# Side-chain substitutions in a minibinder against the flavin prenyltransferase UbiX

The binder covered a largely nonpolar surface of the flavin prenyltransferase UbiX from Anaerocolumna, comprising one face of a helix, the loop before it, and a short strand leading into a proline-rich loop. Charged side chains bordered this surface.

Target sequence: MKRYIIGITGASGSVLAKRLLSYLSDTEAELHIIATDMGKKVFEFETGIPWTQFLSTINQNKAEICSYDNNDMFASVASGSFVTDAMMIVPCSMATAAKIATGTGGNLLCRAADVCLKEKTKLVISPREAPLNSIHLKNLLTLSENGSMILPPVPMFYAKSEDYNDLMDGIVGRILKSAGIENNLYTEWRG

Starting binder sequence: GPEEVLAELMGDPKAMADYQERADNPSPEDLRAMLAYMEENGKKTISQLEMMAVLAQRAIDQARQ

Backbone model:
Amino acid sequence: MKRYIIGITGASGSVLAKRLLSYLSDTEAELHIIATDMGKKVFEFETGIPWTQFLSTINQNKAEICSYDNNDMFASVASGSFVTDAMMIVPCSMATAAKIATGTGGNLLCRAADVCLKEKTKLVISPREAPLNSIHLKNLLTLSENGSMILPPVPMFYAKSEDYNDLMDGIVGRILKSAGIENNLYTEWRG
Amino acid sequence: GPEEVLAELMGDPKAMADYQERADNPSPEDLRAMLAYMEENGKKTISQLEMMAVLAQRAIDQARQ
Repeated sequence: MKRYIIGITGASGSVLAKRLLSYLSDTEAELHIIATDMGKKVFEFETGIPWTQFLSTINQNKAEICSYDNNDMFASVASGSFVTDAMMIVPCSMATAAKIATGTGGNLLCRAADVCLKEKTKLVISPREAPLNSIHLKNLLTLSENGSMILPPVPMFYAKSEDYNDLMDGIVGRILKSAGIENNLYTEWRG
Repeated sequence: GPEEVLAELMGDPKAMADYQERADNPSPEDLRAMLAYMEENGKKTISQLEMMAVLAQRAIDQARQ
């Protein structure tokens, strides 16, 4: 059974988090979910769904759902001995990226990311900030140089659909593929 | 400017494929190119359009090799 850690932070882009978690919840996997306080607030603001209500909804699906308090540094996902297949931070605020890049940490989400970097587990980071300054880019560069995959949610030129849902699924599909999860949400560019 | 680079990308299917791979997961070298762009042009920030243009230029250059 596959184990995934999903980090949700306070950056804009909660619709991607909702769609990613909804997709994964209908697979036979363990989902270890860590949402920051701001991530929960932005999720409700952007989707209209309280975070706990959303968790209750996806907990009825196929996947085993484990939700963690971001302050719980004794959680299993904080340990290198807890083997996971990938971590995805969607969306990732630049503050969270900075904490991971500098090793300053201070919460469970950042600790889990640190473990992924140390163990060379796939770490997919979807930052949602524009414009960026040089501090932002240097932090993302540090993460990329240390094995993180940096996937900003940019529009794909090959997307022929004007359907909002198809566009969001395409972005989610590419995040999943980067985490090593085969899916049919993503259409490859063919020229 | 960025608009000219993106227009050139749109006319080159091989470069477009390379661009999409870079946009999905920029390499450390792609990120360094964005920093170099900011330094060379005296910019304190880089917009999404400018980031796309940096990646597009790199894809165009790769396609011409």

In the starting model, helix 3 of the 65-residue binder lay along target residues S134 to E145, and the following binder loop ran beside target P131 and L132. Side chains from binder helices 1, 2 and 4 surrounded target F157, while binder D24 formed a salt bridge with target R174.

All structures and outcomes were computed rather than measured, with the effect of each substitution inferred from how a structure prediction model rated the interface. Each trial was made on, and compared with, the parent sequence, meaning the best design up to that point. Substitutions always refer to the binder.

1. K44W changed a lysine in the loop between binder helices 3 and 4 that only grazed target L132, N133 and S134. Predicted affinity was essentially unchanged. The tryptophan remained just as peripheral, and elsewhere binder A17 and Q20 lost contact with target W189 and M156, respectively. The indole apparently found no surface against which to bury itself, and the starting design remained the parent sequence.

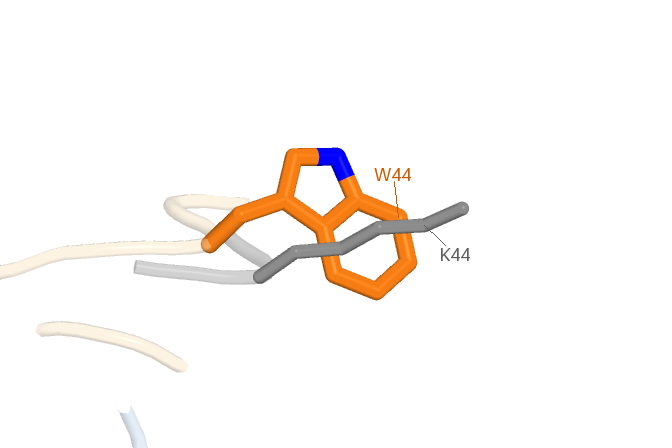
The K44W site, with the old side chain in gray and the new one in orange; target residues, blue in the close-ups, are too distant to be drawn here. Here and below, any dashes link polar atoms that lie close in one sampled model; the discussion ignores those that don't recur across predictions.

2. Q20Y replaced a helix 2 glutamine that rested against target M156 and Y158. By the model, the variant was about as likely to bind as the parent sequence, and it was not retained. The tyrosine reached target F157 and W189 as well and hydrogen-bonded to the backbone of F157 and Y158, while binder A17 lost contact with W189. A richer set of contacts thus brought no evident benefit.

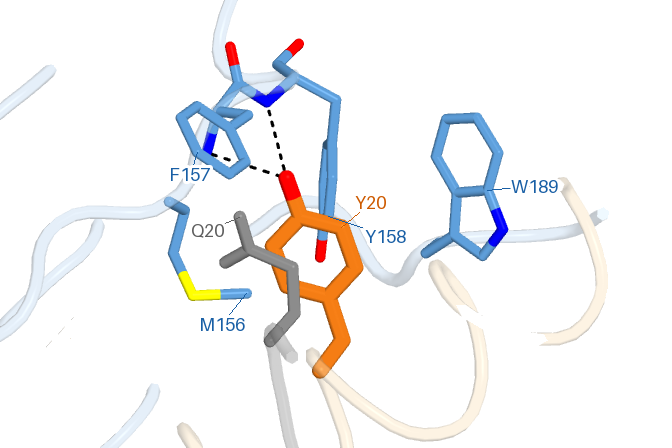
Q20Y beside target M156, F157, Y158 and W189.

3. L31A shortened a helix 3 leucine that lay against L140 and L141 on the target helix. The variant underperformed by a wide margin in silico and was discarded. The model could no longer place the binder with confidence, so no new contacts could be assigned. A methyl group probably could not fill the space against the target leucines, which suggested that this hydrophobic contact anchored the interface.

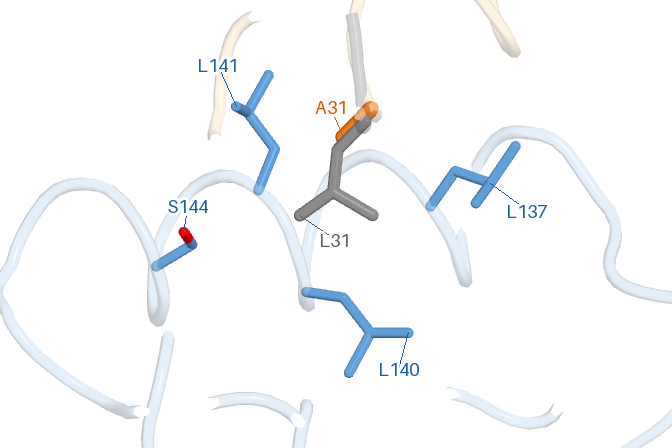
L31A with target L137, L140, L141 and S144.

4. R32K exchanged one basic residue for another in helix 3, where the arginine leaned on target L141 and formed a salt bridge with target E145. Predicted affinity decreased, and the arginine was kept. The lysine preserved both interactions, so the contacts alone did not explain the result. The longer reach and broader hydrogen-bonding group of arginine may have suited the glutamate better.

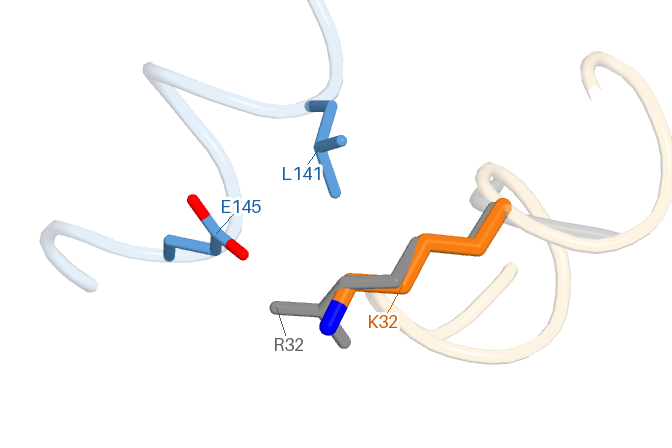
R32K next to target L141 and E145.

5. Y19V put a small, branched side chain in place of a helix 2 tyrosine that touched target F157. The variant performed on a par with the parent sequence in silico and was not adopted. Valine made no persistent contact with the target. Binder Q20 gained a hydrogen bond to the F157 backbone, whereas binder M16 and N25 lost contact with target W189 and M149, respectively. The ring seemed dispensable, perhaps because other binder side chains still surrounded F157.

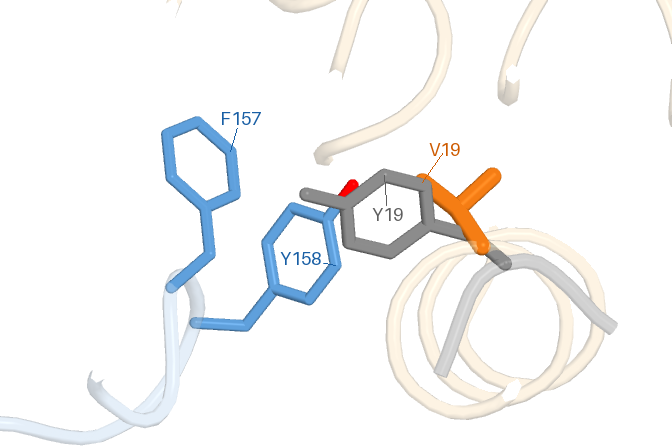
Y19V near target F157 and Y158.

6. N25Y altered the loop between binder helices 2 and 3, where the asparagine contacted M149 and L151 of the target strand and hydrogen-bonded to the backbone of I150. The model found binding neither more nor less likely, so the parent sequence stood. Tyrosine retained only the M149 contact. Either the lost hydrogen bond contributed little, or the larger ring against the methionine made up for it.

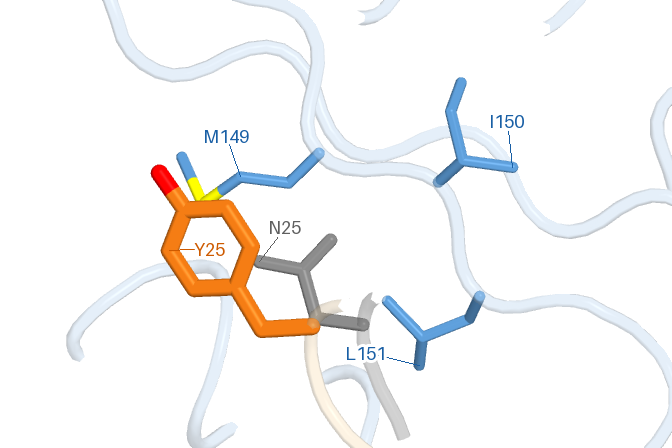
N25Y alongside target M149, I150 and L151.

7. L35W enlarged a helix 3 leucine that nestled among target S134, L137 and K138. Predicted affinity fell sharply, and the substitution was rejected. The tryptophan still touched S134 and K138 but no longer reached L137, and binder A17 lost contact with target W189. The rigid indole was probably too bulky to settle where leucine had, giving up the site's most hydrophobic partner.

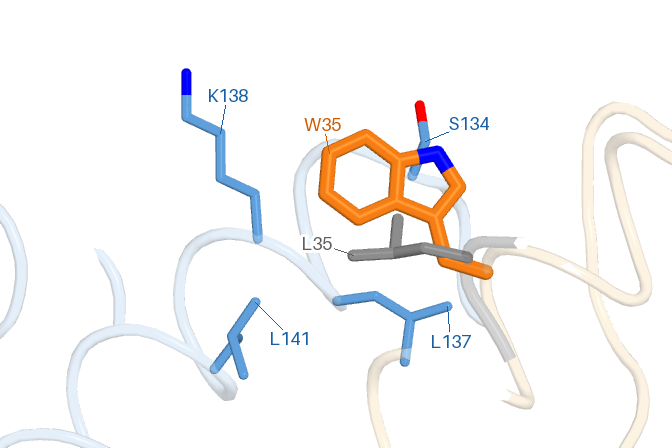
L35W among target S134, L137, K138 and L141.

8. Q20R introduced a positive charge in helix 2, in place of the glutamine that contacted target M156 and Y158. By the model, this variant was less likely to bind, and it was set aside. The arginine kept Y158, lost M156 and touched target E188 without forming a salt bridge. Since the uncharged tyrosine had been tolerated here, the penalty plausibly came from an unpaired charge or from leaving the methionine.

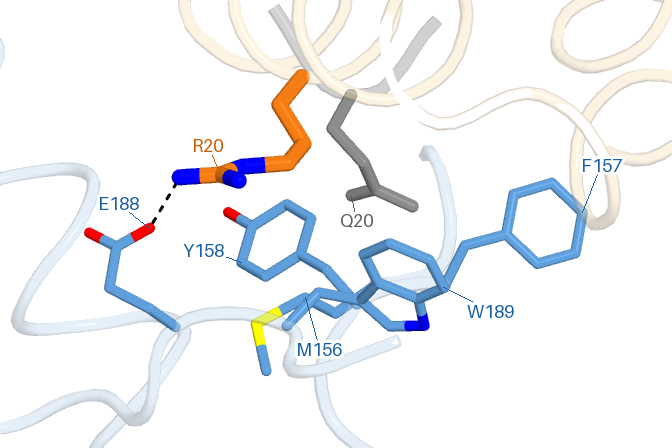
Q20R with target M156, F157, Y158, E188 and W189.

9. S47D added a negative charge to the loop before binder helix 4, at a serine that only brushed target P131. No appreciable change in predicted affinity followed, and the serine was kept. Aspartate made the same glancing contact, while binder A17 again lost target W189. The position probably faced mostly solvent, where either polar residue could be accommodated.

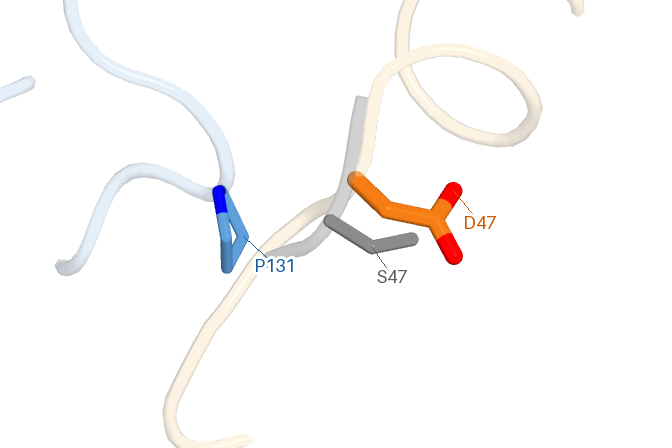
S47D near target P131.

10. Q48E converted a glutamine at the start of binder helix 4, in marginal contact with target V154 and P155, into its acidic counterpart. The variant outperformed the parent sequence in silico and replaced it. The glutamate settled against target A130 and P153, although binder A17 lost contact with target W189. No salt bridge appeared, so the gain may have reflected a closer fit against the target loops. A negative charge near the amino terminus of a helix can also stabilize it, which might have helped.

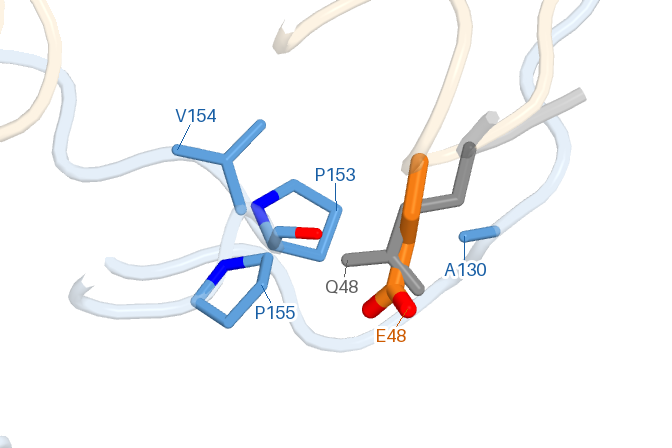
Q48E with target A130, P153, V154 and P155.

11. K44E, made on the parent sequence now carrying Q48E, reversed the charge of the loop lysine that skirted target L132, N133 and S134. Predicted affinity held steady, and the substitution was not carried forward. Glutamate was as loosely associated with these residues as lysine had been. Together with K44W, this suggested an exposed position indifferent to both size and charge.

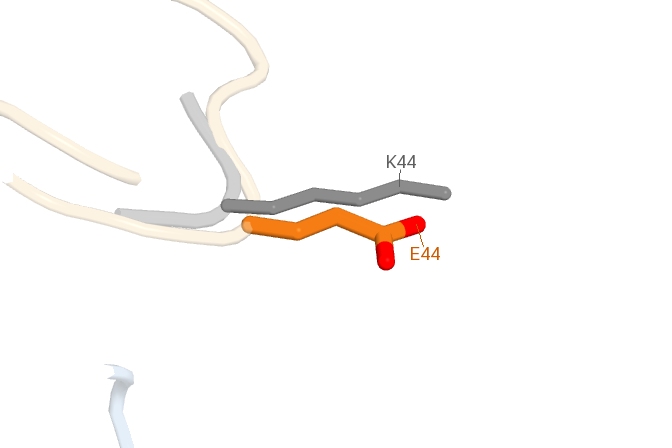
The K44E site, with no target residue near enough to be drawn.

12. M10R replaced a helix 1 methionine that lay against target F157. In silico, the variant matched the parent sequence, which was left as it was. The arginine also contacted F157, and binder A17 regained its contact with target W189. The aliphatic portion of arginine could presumably stand in for methionine against the ring.

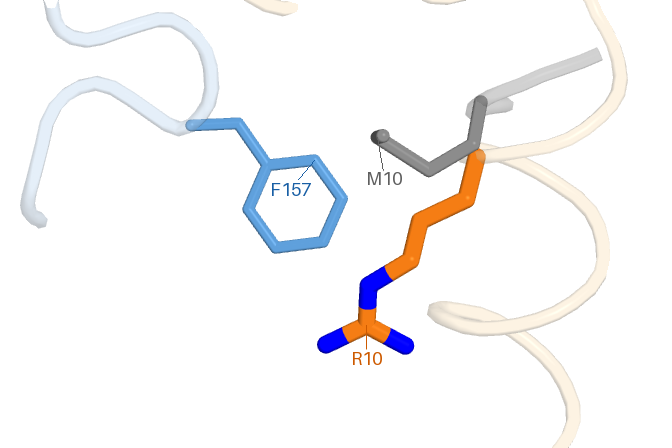
M10R beside target F157.

13. I46S placed a small polar residue in the loop after binder helix 3. In the parent sequence, the isoleucine contacted target L132 and L137 and shared a backbone-to-backbone hydrogen bond with L132. The model judged the variant far less likely to bind, and it was dropped. Serine kept the hydrogen bond but lost the nonpolar contacts. Binder T45 and M51 also lost their packing against L132, and binder E48 lost target P153. The isoleucine therefore seemed to organize a hydrophobic cluster that backbone pairing alone could not maintain.

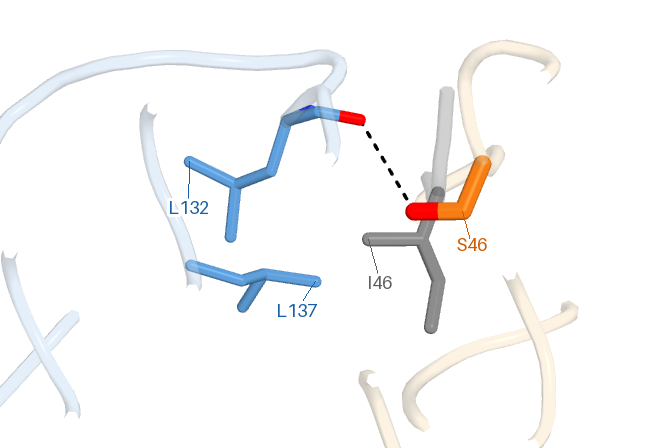
I46S with target L132 and L137.

14. R32W substituted an aromatic residue for the helix 3 arginine that touched target L141 and paired with target E145. This variant underperformed the parent sequence in silico and was not kept. Tryptophan preserved the L141 contact but could not form the salt bridge. Because lysine had also fallen short with the bridge intact, the position appeared to favor the particular shape and hydrogen bonding of arginine over charge or bulk alone.

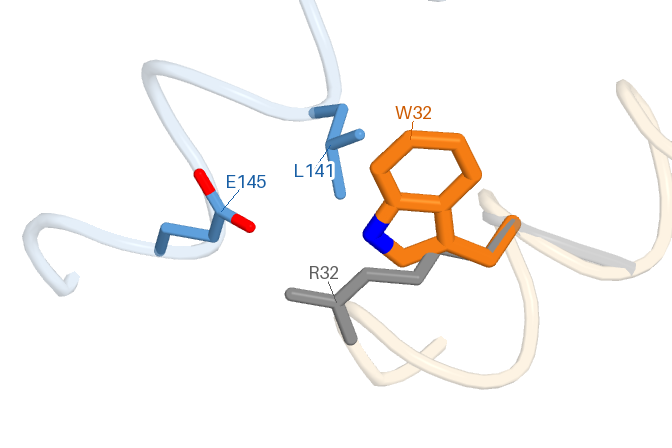
R32W next to target L141 and E145.

15. P26A removed a proline from the loop between binder helices 2 and 3, where it rested on target P152. Predicted affinity increased, and the substitution was retained. Alanine kept the P152 contact, and its backbone formed hydrogen bonds with target S144 and the backbone of target I150. Elsewhere, the backbone of binder D24 gained a hydrogen bond to target S178 and binder L31 re-established contact with target L140, while binder E48 lost P153. Proline lacks an amide hydrogen and restricts the backbone, so its removal probably freed the loop to pair with the edge of the target strand.

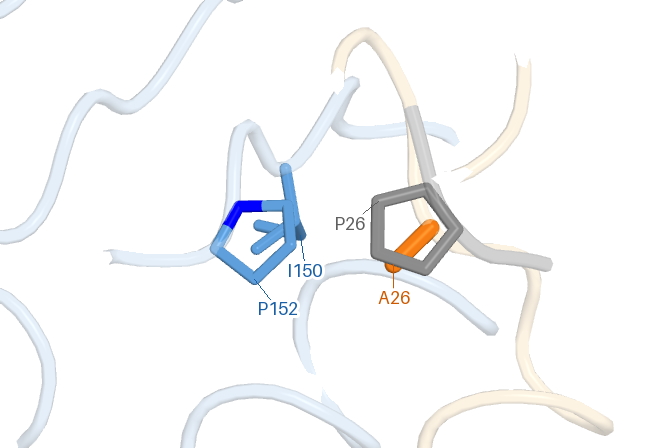
P26A with target I150 and P152.

The best design overall was P26A/Q48E. It far outperformed the starting design in silico, and its interface was predicted with confidence.

Final binder sequence: GPEEVLAELMGDPKAMADYQERADNASPEDLRAMLAYMEENGKKTISELEMMAVLAQRAIDQARQ

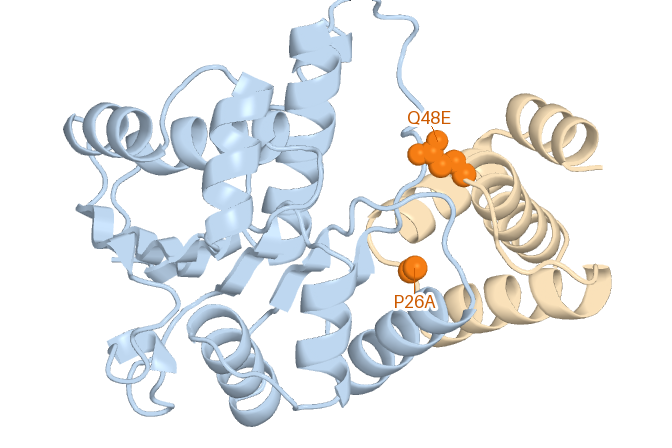
The final complex, with the target in pale blue, the binder in pale orange and the substituted side chains, A26 and E48, as orange spheres.

Taken together, the predictions favored a binder built around well-fitted aliphatic side chains: L31 against target L140 and L141, L35 against target L137, and I46 against target L132. Around this core, they preferred arginine at binder position 32, opposite target E145, and glutamate at position 48, beside target A130 and the proline-rich loop. Position 26 did better with alanine, whose backbone could hydrogen-bond to target I150 and S144. Binder positions 10, 19, 25, 44 and 47 tolerated the replacements tried, and the salt bridge from binder D24 to target R174 was present in the final model but untested. By the model, the choices to avoid were small side chains at binder positions 31 and 46, tryptophan at 35, lysine or tryptophan at 32, arginine at 20, and proline at 26.